Designing a minibinder against a Penaeus ig-h3-like protein

The target is transforming growth factor-beta-induced protein ig-h3-like, from Penaeus.

Target sequence: MFRGFGTVILAGLVLAVHGGHPRQVRQVEASGNLAEVLSGRGFSTLVDLVVKAGLADTVSNNGPFTVFAPTNDAFAALDPKLVNYLLQNPQVLKNVLLYHVLPGQVFSSSLEDDLVANSAQGRSVRVNLFANPAGVVVNGVDVIEADIPASNGVVHVVDKVLLPPKGTVVDTLLGDERFTTLVAAVTAAGLADTLASDGPFTVFAPTNDAFAKLPPGTVDSLLQDVPALQKVLLRHVVPSTLYSRALLGNSFSTASQDQLSVSQDSFGRVTASTSANTALVTIPNTPASNGVIHVIDTVI

Starting binder sequence: MTESEKMVNIVIKRIKELLEENTPGSRRQAFTILRNVQKYFSKENQKELYKALFEELPQYKQEIEDFIKAAEQ

Folding the sequences together gives this model.
């Protein structure tokens, strides 16, 4: 088992080098098409779903494609209710699988931080890069092995299934009953259109329970002072795409021009702090079409 | 109160304050909020919001109804 990425592209032949270990044996498996490469490398869940979705011919005979291939463990980690839904709804399954496919061969060497690329499904994916250790994420999901060659494309292995975002950060918050107070406050402050714009935005989103921790009447008082309400809300927004890996140990200027810092303790708990308060990040890295949402348990 | 009712009450309170201030700027803000309600709230939450708004601000009922009618075109 190996970690990290390293790719050397030589005259149309891709070599994957991880931690200095030669990968020449993998080229024999890479001499097939995408379907053959995925099957030969043991991506049995993905291959089975590709067949069930009616995509076997496309993956075998069309292209070139770039495929973000979730591991069998990535599929096993999905909510069983979602899996059952996908199996009962082949068109939805097909759309999810096509979200993992980009037209053309996109090698890791051509990736740039914050690259937005259209999937074959039609919605885009967002790629971000890290330096220490070097790494690539797609919608915040780790690419754990890159640049596996196929005759009609290239495979990048991911450790979670990519699910298309439902829409902007506003659309995503509206679709979740935990954030009805936040959405109402954003709407009352006249900020909904701003946050629905192209962004990018990172939103630290307090739940309804987080708002309930405020002294009684606090939201009512802020509604009577809209500049203060806007400042509080915009303190939860950073105008960049910041997945949790980019947050840890760093500070950022928010859209209110306050400073937000993120730290992690020895138990892996992640906190976001401003001069006003500190919140636990309970669910990081919820992607949206115009950014990313981190769920927090306290208003900061 | 349900979470939906809390959300509606927050938005109504702000609209009421803006319409009672009754300046051109505050009126523009009130109708910007109403436009966002129409754009981003579910039909069920919109219905609940308008019902409560008409009860709280009957003097503005016709103006708000005209706004809703124009936006539904």
């Amino acid at each position: 088992m190996f970690r990290g990425f390293g790719t050397v592209i030589l005259a149309g032949l891709v070599l994957a080098v991880h931690g200095g270990h030669p990968r020449q044996v993998r080229q024999v498996e890479a001499s097939g098409n995408l379907a053959e490469v995925l099957s030969g490398r043991g991506f049995s869940t993905l291959v089975d779903l590709v067949v069930k979705a009616g995509l076997a011919d496309t993956v075998s005979n069309n292209g070139p494609f770039t495929v973000f291939a979730p591991t069998n463990d990535a599929f096993a980690a999905l909510d069983p209710k979602l899996v059952n839904y996908l199996l009962q709804n082949p068109q939805v399954l097909k759309n999810v699988l096509l979200y993992h496919v980009l037209p053309g061969q996109v090698f890791s060497s051509s990736l740039e931080d914050d690259l937005v690329a259209n999937s074959a499904q039609g919605r885009s994916v967002r790629v971000n890069l890290f330096a220490n250790p070097a790494g690539v994420v797609v919608n915040g999901v780790d690419v754990i092995e890159a640049d596996i060659p196929a005759s009609n494309g290239v495979v990048h292995v991911v450790d979670k299934v990519l699910l298309p975002p439902k829409g902007t950060v506003v659309d995503t918050l509206l679709g979740d009953e935990r954030f009805t107070t936040l959405v109402a406050a954003v709407t009352a402050a006249g900020l909904a259109d701003t946050l629905a714009s192209d962004g990018p935005f990172t939103v630290f989103a307090p739940t309804n329970d987080a708002f309930a921790k405020l002294p009684p009447g606090t939201v009512d008082s802020l509604l009577q002072d809209v500049p203060a309400l806007q400042k509080v809300l915009l303190r939860h927004v950073v105008p960049s795409t910041l997945y949790s890996r980019a947050l840890l140990g760093n500070s950022f200027s928010t859209a209110s021009q306050d400073q937000l810092s993120v730290s992690q303790d020895s138990f892996g708990r992640v906190t976001a702090s401003t001069s006003a308060n500190t919140a636990l990040v309970t669910i990081p890295n919820t992607p949206a079409s115009n950014g990313v949402i981190h769920v927090i348990d306290t208003v900061i | 109160m349900t979470e939906s009712e809390k959300m509606v009450n927050i938005v109504i309170k702000r609209i009421k304050e803006l319409l009672e201030e009754n300046t051109p700027g505050s009126r523009r803000q009130a109708f910007t909020i109403l436009r966002n309600v129409q754009k981003y709230f579910s039909k069920e939450n919109q219905k609940e919001l308008y019902k409560a708004l008409f009860e709280e601000l009957p003097q503005y009922k016709q103006e708000i109804e005209d706004f809703i009618k124009a936006a539904e075109q």

Every structure and every effect on binding described here comes from computation rather than experiment.

Problem. The binder's Lys39, in helix 2, forms a salt bridge with the target's Asp193. What does the substitution K39M do?

Solution. The mutant is a poorer predicted binder, so the starting sequence remains the working design. It cannot be placed reliably on the target. Methionine is long but uncharged, and the likely cost is the lost attraction to Asp193.

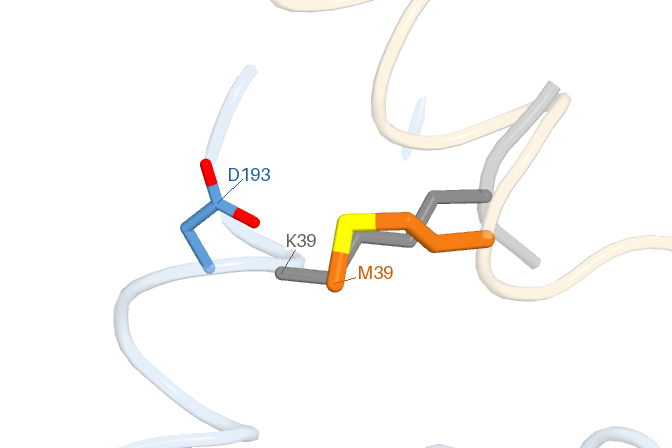
K39M is shown beside the target's Asp193, with the old side chain in gray, the new one in orange and the target in blue. Each close-up shows one of several predicted models, with close polar atoms joined by dashes; the text counts only contacts that most of the models share.

Problem. Asn36, in the binder's helix 2, rests against the target's Ala192. How does N36H fare?

Solution. Predicted binding is about the same, and the substitution is not kept. His36 touches the target's Gly190, Ala192 and Asp193 and hydrogen-bonds to Asp193. Elsewhere, binder Met7 gains contact with target Val183, while binder Glu3 and Lys13 lose packing. These gains and losses may cancel.

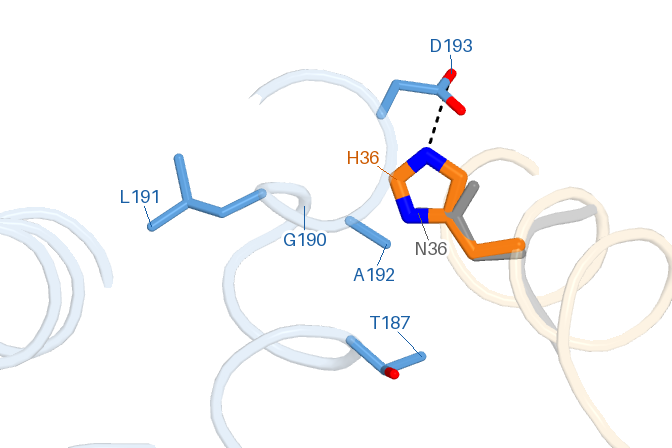
N36H is shown with target residues Thr187, Gly190, Leu191, Ala192 and Asp193.

Problem. In helix 1, the binder's Lys13 lies against the target's Asp220 and Leu223 and forms a salt bridge with Asp220. What follows from K13L?

Solution. This mutant is predicted to bind more weakly, and Lys13 stays. Its bound arrangement is uncertain. Leucine could in principle suit Leu223, but it cannot pair with the charge of Asp220, which probably matters more.

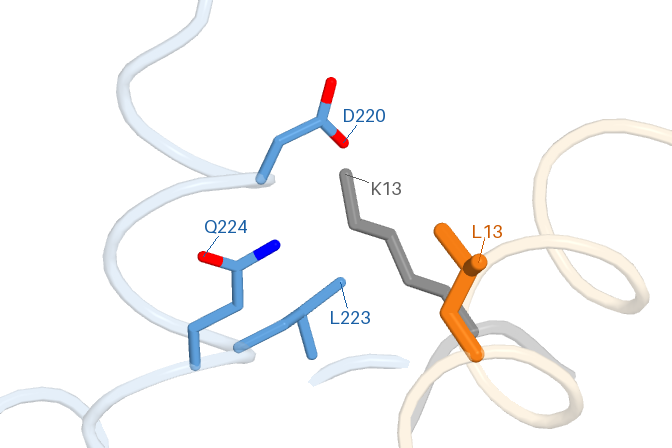
K13L appears beside the target's Asp220, Leu223 and Gln224.

Problem. The binder's Tyr40, in helix 2, contacts the target's Val170, Leu174, Ala192 and Ala196 and hydrogen-bonds to Asp193. What is the effect of Y40F?

Solution. The result is a poorer predicted binder, which is set aside. No dependable model of the complex emerges. Since phenylalanine keeps the ring and lacks only the hydroxyl, the hydrogen bond to Asp193 appears to be a real part of what tyrosine contributes.

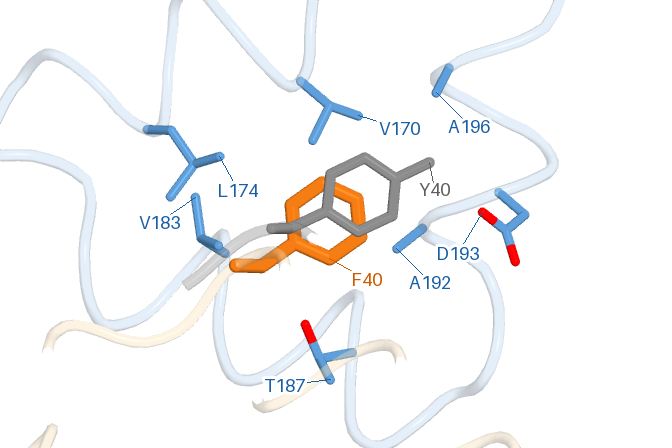
Y40F is drawn among target residues including Val170, Leu174, Ala192, Asp193 and Ala196.

Problem. Ile33, in the binder's helix 2, touches the target's Ala188. How does I33L compare with the working design?

Solution. It is predicted to bind more weakly and is dropped. Its contacts cannot be assigned with confidence. The two side chains match in size and are both hydrophobic, so the position of the branch may be what matters.

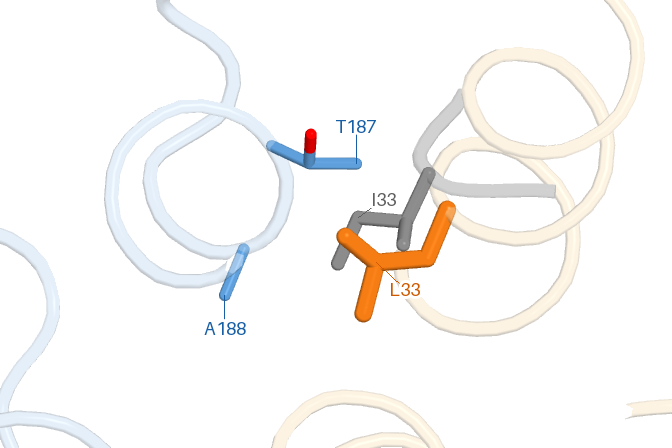
I33L is shown next to the target's Thr187 and Ala188.

Problem. From helix 1, the binder's Arg14 packs against the target's Ala188 and Val226 and hydrogen-bonds to the backbone of Leu223. What happens with R14M?

Solution. Methionine makes a poorer predicted binder, so Arg14 is retained. The mutant's position on the target is unresolved. Methionine can mimic the nonpolar stem of arginine but cannot donate a hydrogen bond to the backbone, a plausible reason for the decline.

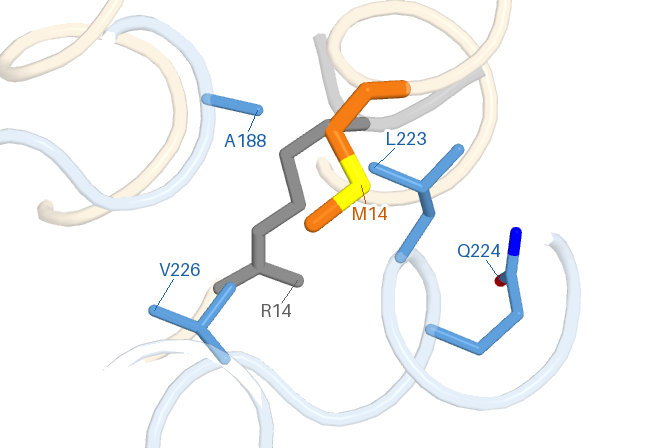
R14M is shown with the target's Ala188, Leu223, Gln224 and Val226.

Problem. The binder's Asn36 sits against the target's Ala192. What does N36L do there?

Solution. The mutant is predicted to bind more weakly and is not carried forward. The modelling yields no trustworthy contacts. Given that polar histidine is tolerated, this spot may disfavor a side chain that cannot form hydrogen bonds.

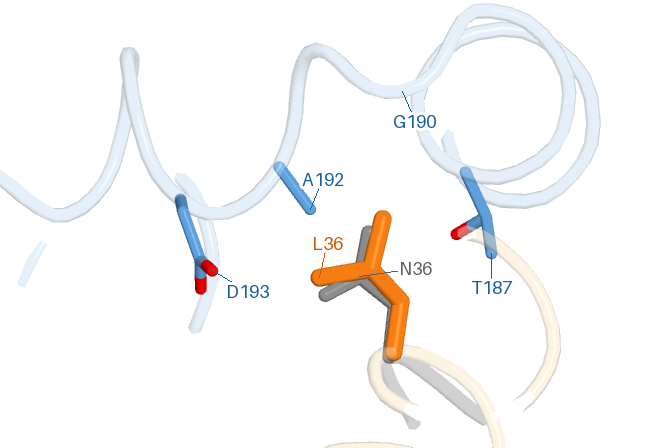
N36L appears with target residues Thr187, Gly190, Ala192 and Asp193.

Problem. The substitution N36Q lengthens the same binder side chain, which touches target Ala192, by one methylene group. How does predicted binding respond?

Solution. This mutant is a far better predicted binder and becomes the working design. Gln36 hydrogen-bonds to the target backbone at Thr187, Leu191 and Ala192, and packs against Thr187, Gly190 and Ala192. The extra length probably brings the amide within reach of backbone groups that neither asparagine nor histidine engages, and to which leucine cannot hydrogen-bond. Elsewhere, binder Met7, Tyr40 and Phe41 gain packing with target Val183, Asp193 and Leu174, respectively, while binder Glu3 and Lys13 lose some.

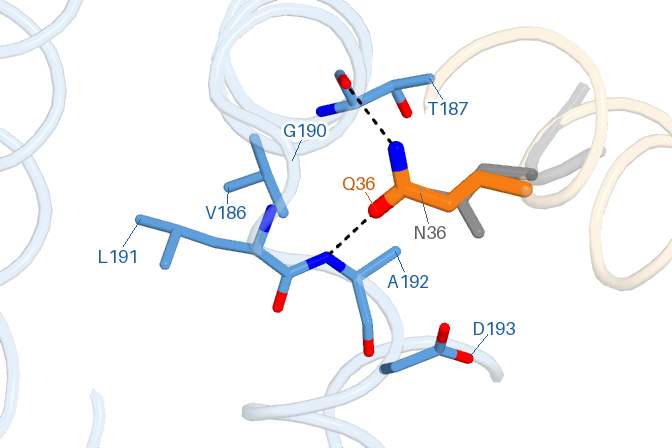
N36Q is drawn with the target's Val186, Thr187 and the stretch from Gly190 to Asp193.

Problem. With Gln36 in place, the binder's Ile33 still contacts the target's Ala188. What does I33L do in this setting?

Solution. The mutant is predicted to bind far more weakly than the working design, so Ile33 stays. Once more, no reliable complex is obtained. A loss in both backgrounds suggests a need for isoleucine's particular shape, though whether at the interface or within the binder is unclear.

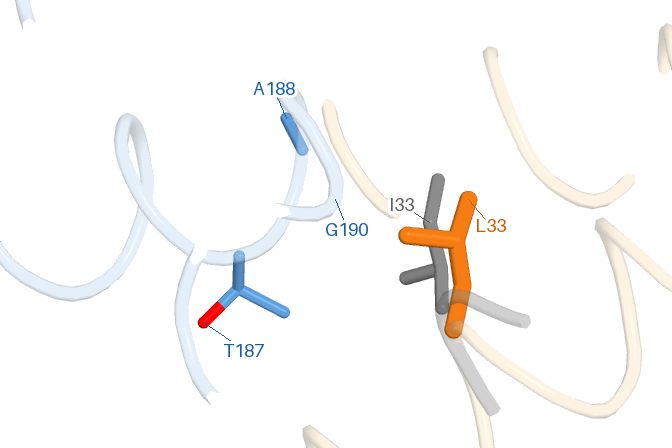
I33L is shown near the target's Thr187, Ala188 and Gly190.

Problem. In the working design, Arg35 of helix 2 forms a salt bridge with the target's Asp193. How does R35F turn out?

Solution. It gives a much poorer predicted binder and is discarded. Phe35 still touches Asp193, but the salt bridge is gone. A nonpolar ring offers a carboxylate little in return for displacing water, which likely adds to the cost of losing the positive charge.

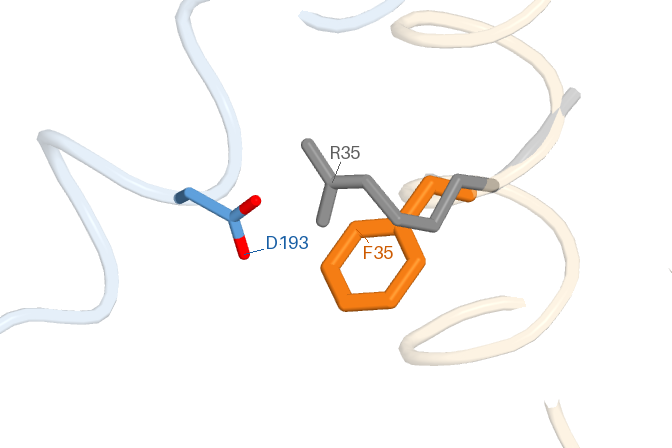
R35F is shown beside the target's Asp193.

Problem. The binder's Ile10, in helix 1, lies against the target's Ala184 and Leu223. What is the effect of I10N?

Solution. With asparagine, the binder is predicted to bind much more weakly, and Ile10 is kept. Where the mutant would sit is uncertain. Both target side chains are nonpolar, so a polar amide presumably gives up hydrophobic packing without finding a good hydrogen-bond partner.

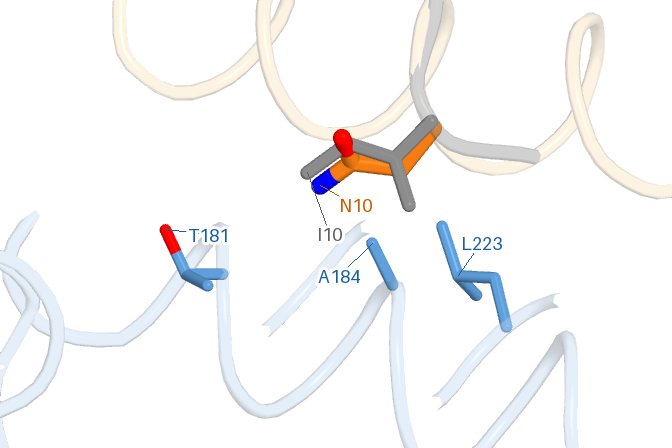
The I10N mutant is overlaid on the working design's pose, beside target residues Thr181, Ala184 and Leu223.

Problem. Glu17, in the binder's helix 1, only grazes the target's Leu223 and Gln224. What does the charge reversal E17K do?

Solution. Predicted binding is essentially unchanged, and the working design keeps Glu17. Lys17 packs against Gln224 and hydrogen-bonds to it, and binder Ile10 gains contact with target Thr181. These additions bring no clear benefit, perhaps because a hydrogen bond at the rim of the interface competes with water.

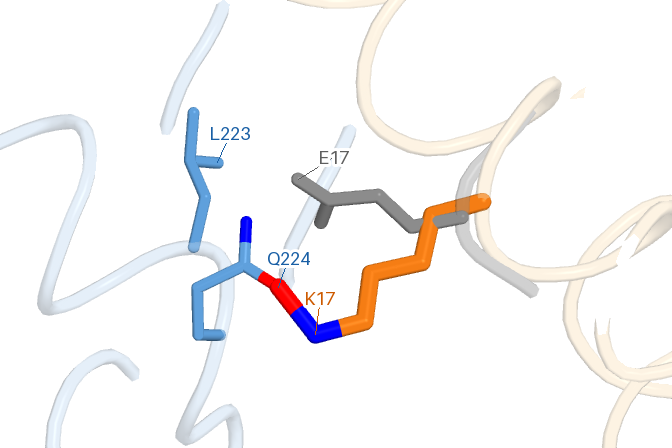
E17K appears next to the target's Leu223 and Gln224.

Problem. The binder's Tyr40 now contacts the target's Val170, Ala192, Asp193 and Ala196, still with a hydrogen bond to Asp193. How does Y40M fare?

Solution. This is a far poorer predicted binder, and it is not adopted. Its interface cannot be modelled with confidence. Methionine has neither the ring nor the hydroxyl. Taken with Y40F, the result suggests that hydrophobic bulk alone does not satisfy this site.

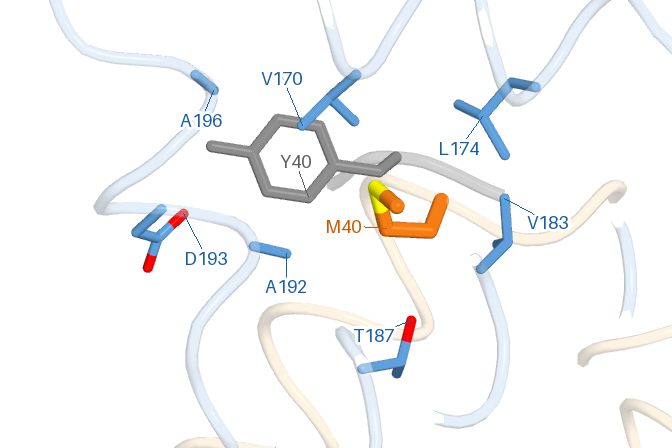
Y40M is drawn among target residues including Val170, Ala192, Asp193 and Ala196.

Problem. In helix 1, the binder's Val11 touches the target's Ala184 and Thr187. What follows from V11I?

Solution. The mutant is predicted to bind more tightly, and the working design now carries V11I/N36Q. Ile11 touches the same target residues, while binder Phe41 gains contact with target Val183. The added carbon may fill the space more snugly while preserving the branching of valine.

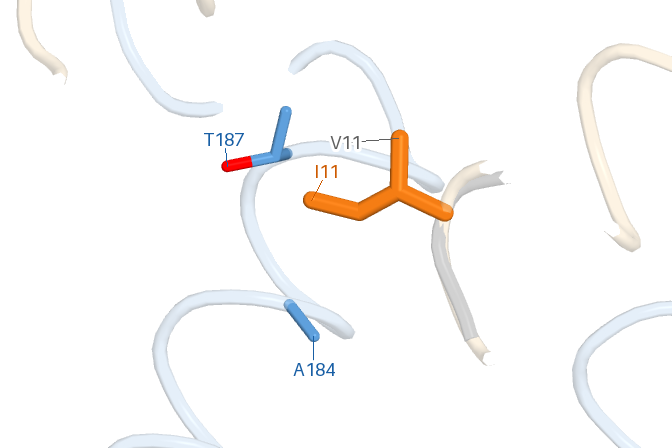
V11I is shown with the target's Ala184 and Thr187.

Problem. The binder's Phe41, in the loop after helix 2, rests on the target's Leu174, Val183 and Thr187. What happens with F41E?

Solution. Glutamate yields a much poorer predicted binder, leaving the working design as it is. No convincing bound structure is found. The likely reason is that a charged group replaces an aromatic ring on a largely nonpolar patch, with no positive partner among those residues.

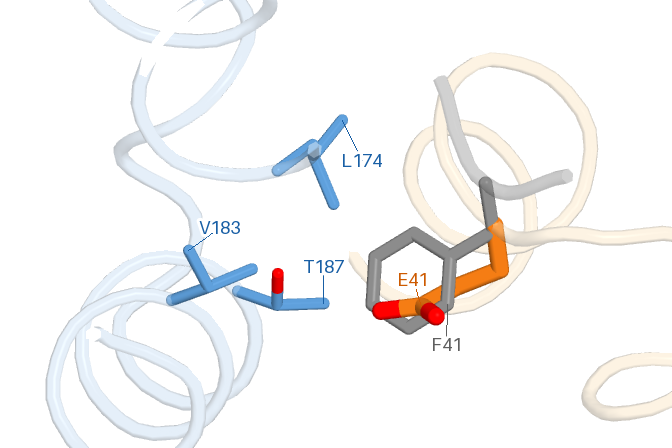
F41E is shown beside the target's Leu174, Val183 and Thr187.

Problem. In the working design, Arg14 contacts the target's Ala188 and hydrogen-bonds to the backbone of Leu223. What does R14E do?

Solution. The mutant is predicted to bind far more weakly and is set aside. Its placement is too uncertain to give contacts. Like methionine, glutamate cannot donate a hydrogen bond to a backbone carbonyl, and its negative charge may be unwelcome near that oxygen.

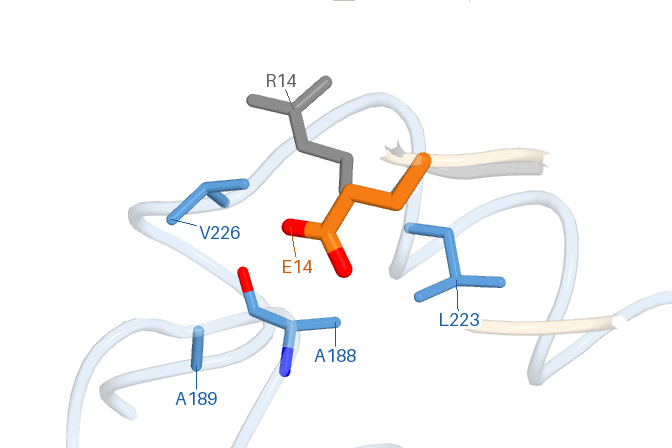
The R14E mutant is overlaid on the working design's pose, with target residues Ala188, Ala189, Leu223 and Val226.

Problem. The ring of the binder's Phe41 contacts the target's Leu174, Val183 and Thr187. How does F41Y compare?

Solution. It is a better predicted binder, and the substitution joins the working design. Tyr41 packs against Leu174 and Thr187 and hydrogen-bonds to Thr187 and the backbone of Val183. Binder Gln36 also gains a hydrogen bond to the backbone of target Asp193, while losing its packing against Thr187. Unlike glutamate, tyrosine adds a polar group while keeping the ring and staying neutral, which probably explains the gain.

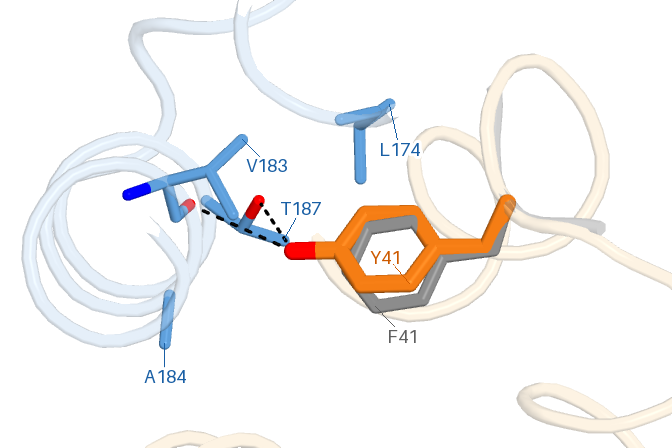
F41Y is drawn with the target's Leu174, Val183, Ala184 and Thr187.

The best design overall carries V11I/N36Q/F41Y. It is predicted to bind far more tightly than the starting binder, and its interface is modelled with confidence.

Final binder sequence: MTESEKMVNIIIKRIKELLEENTPGSRRQAFTILRQVQKYYSKENQKELYKALFEELPQYKQEIEDFIKAAEQ

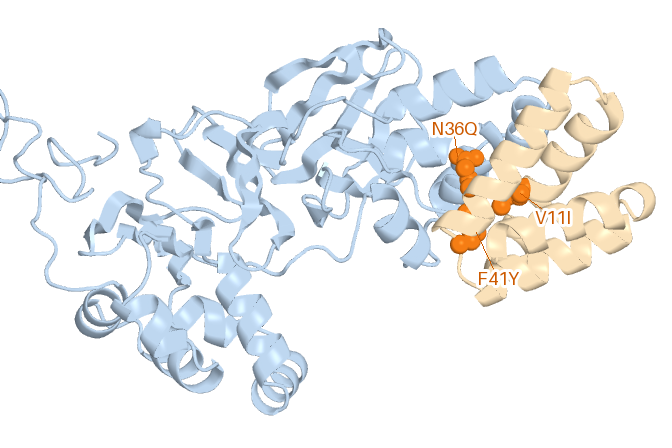
The whole final complex is shown with the target in pale blue, the binder in pale orange and the side chains of V11I/N36Q/F41Y as orange spheres.

The predictions favor a binder that combines closely fitted nonpolar side chains with well-placed hydrogen bonds. Isoleucine suits binder positions 10, 11 and 33, which together cover the target's Ala184, Thr187, Ala188 and Leu223. Position 36 does best with glutamine, whose amide reaches the target backbone around Thr187 and Ala192. Positions 40 and 41 favor tyrosine, with a ring for packing and a hydroxyl for hydrogen bonding. Positive residues complete the interface: binder Lys13 pairs with target Asp220, binder Arg35 and Lys39 pair with target Asp193, and binder Arg14 reaches the backbone of target Leu223. Position 17, at the rim, accepts either glutamate or lysine.

The predictions argue against replacing those positive residues, or the amide at 36, with nonpolar side chains, and against giving up the hydroxyl at 40. They also disfavor glutamate at 14 or 41, asparagine at 10, and even the seemingly conservative leucine at 33.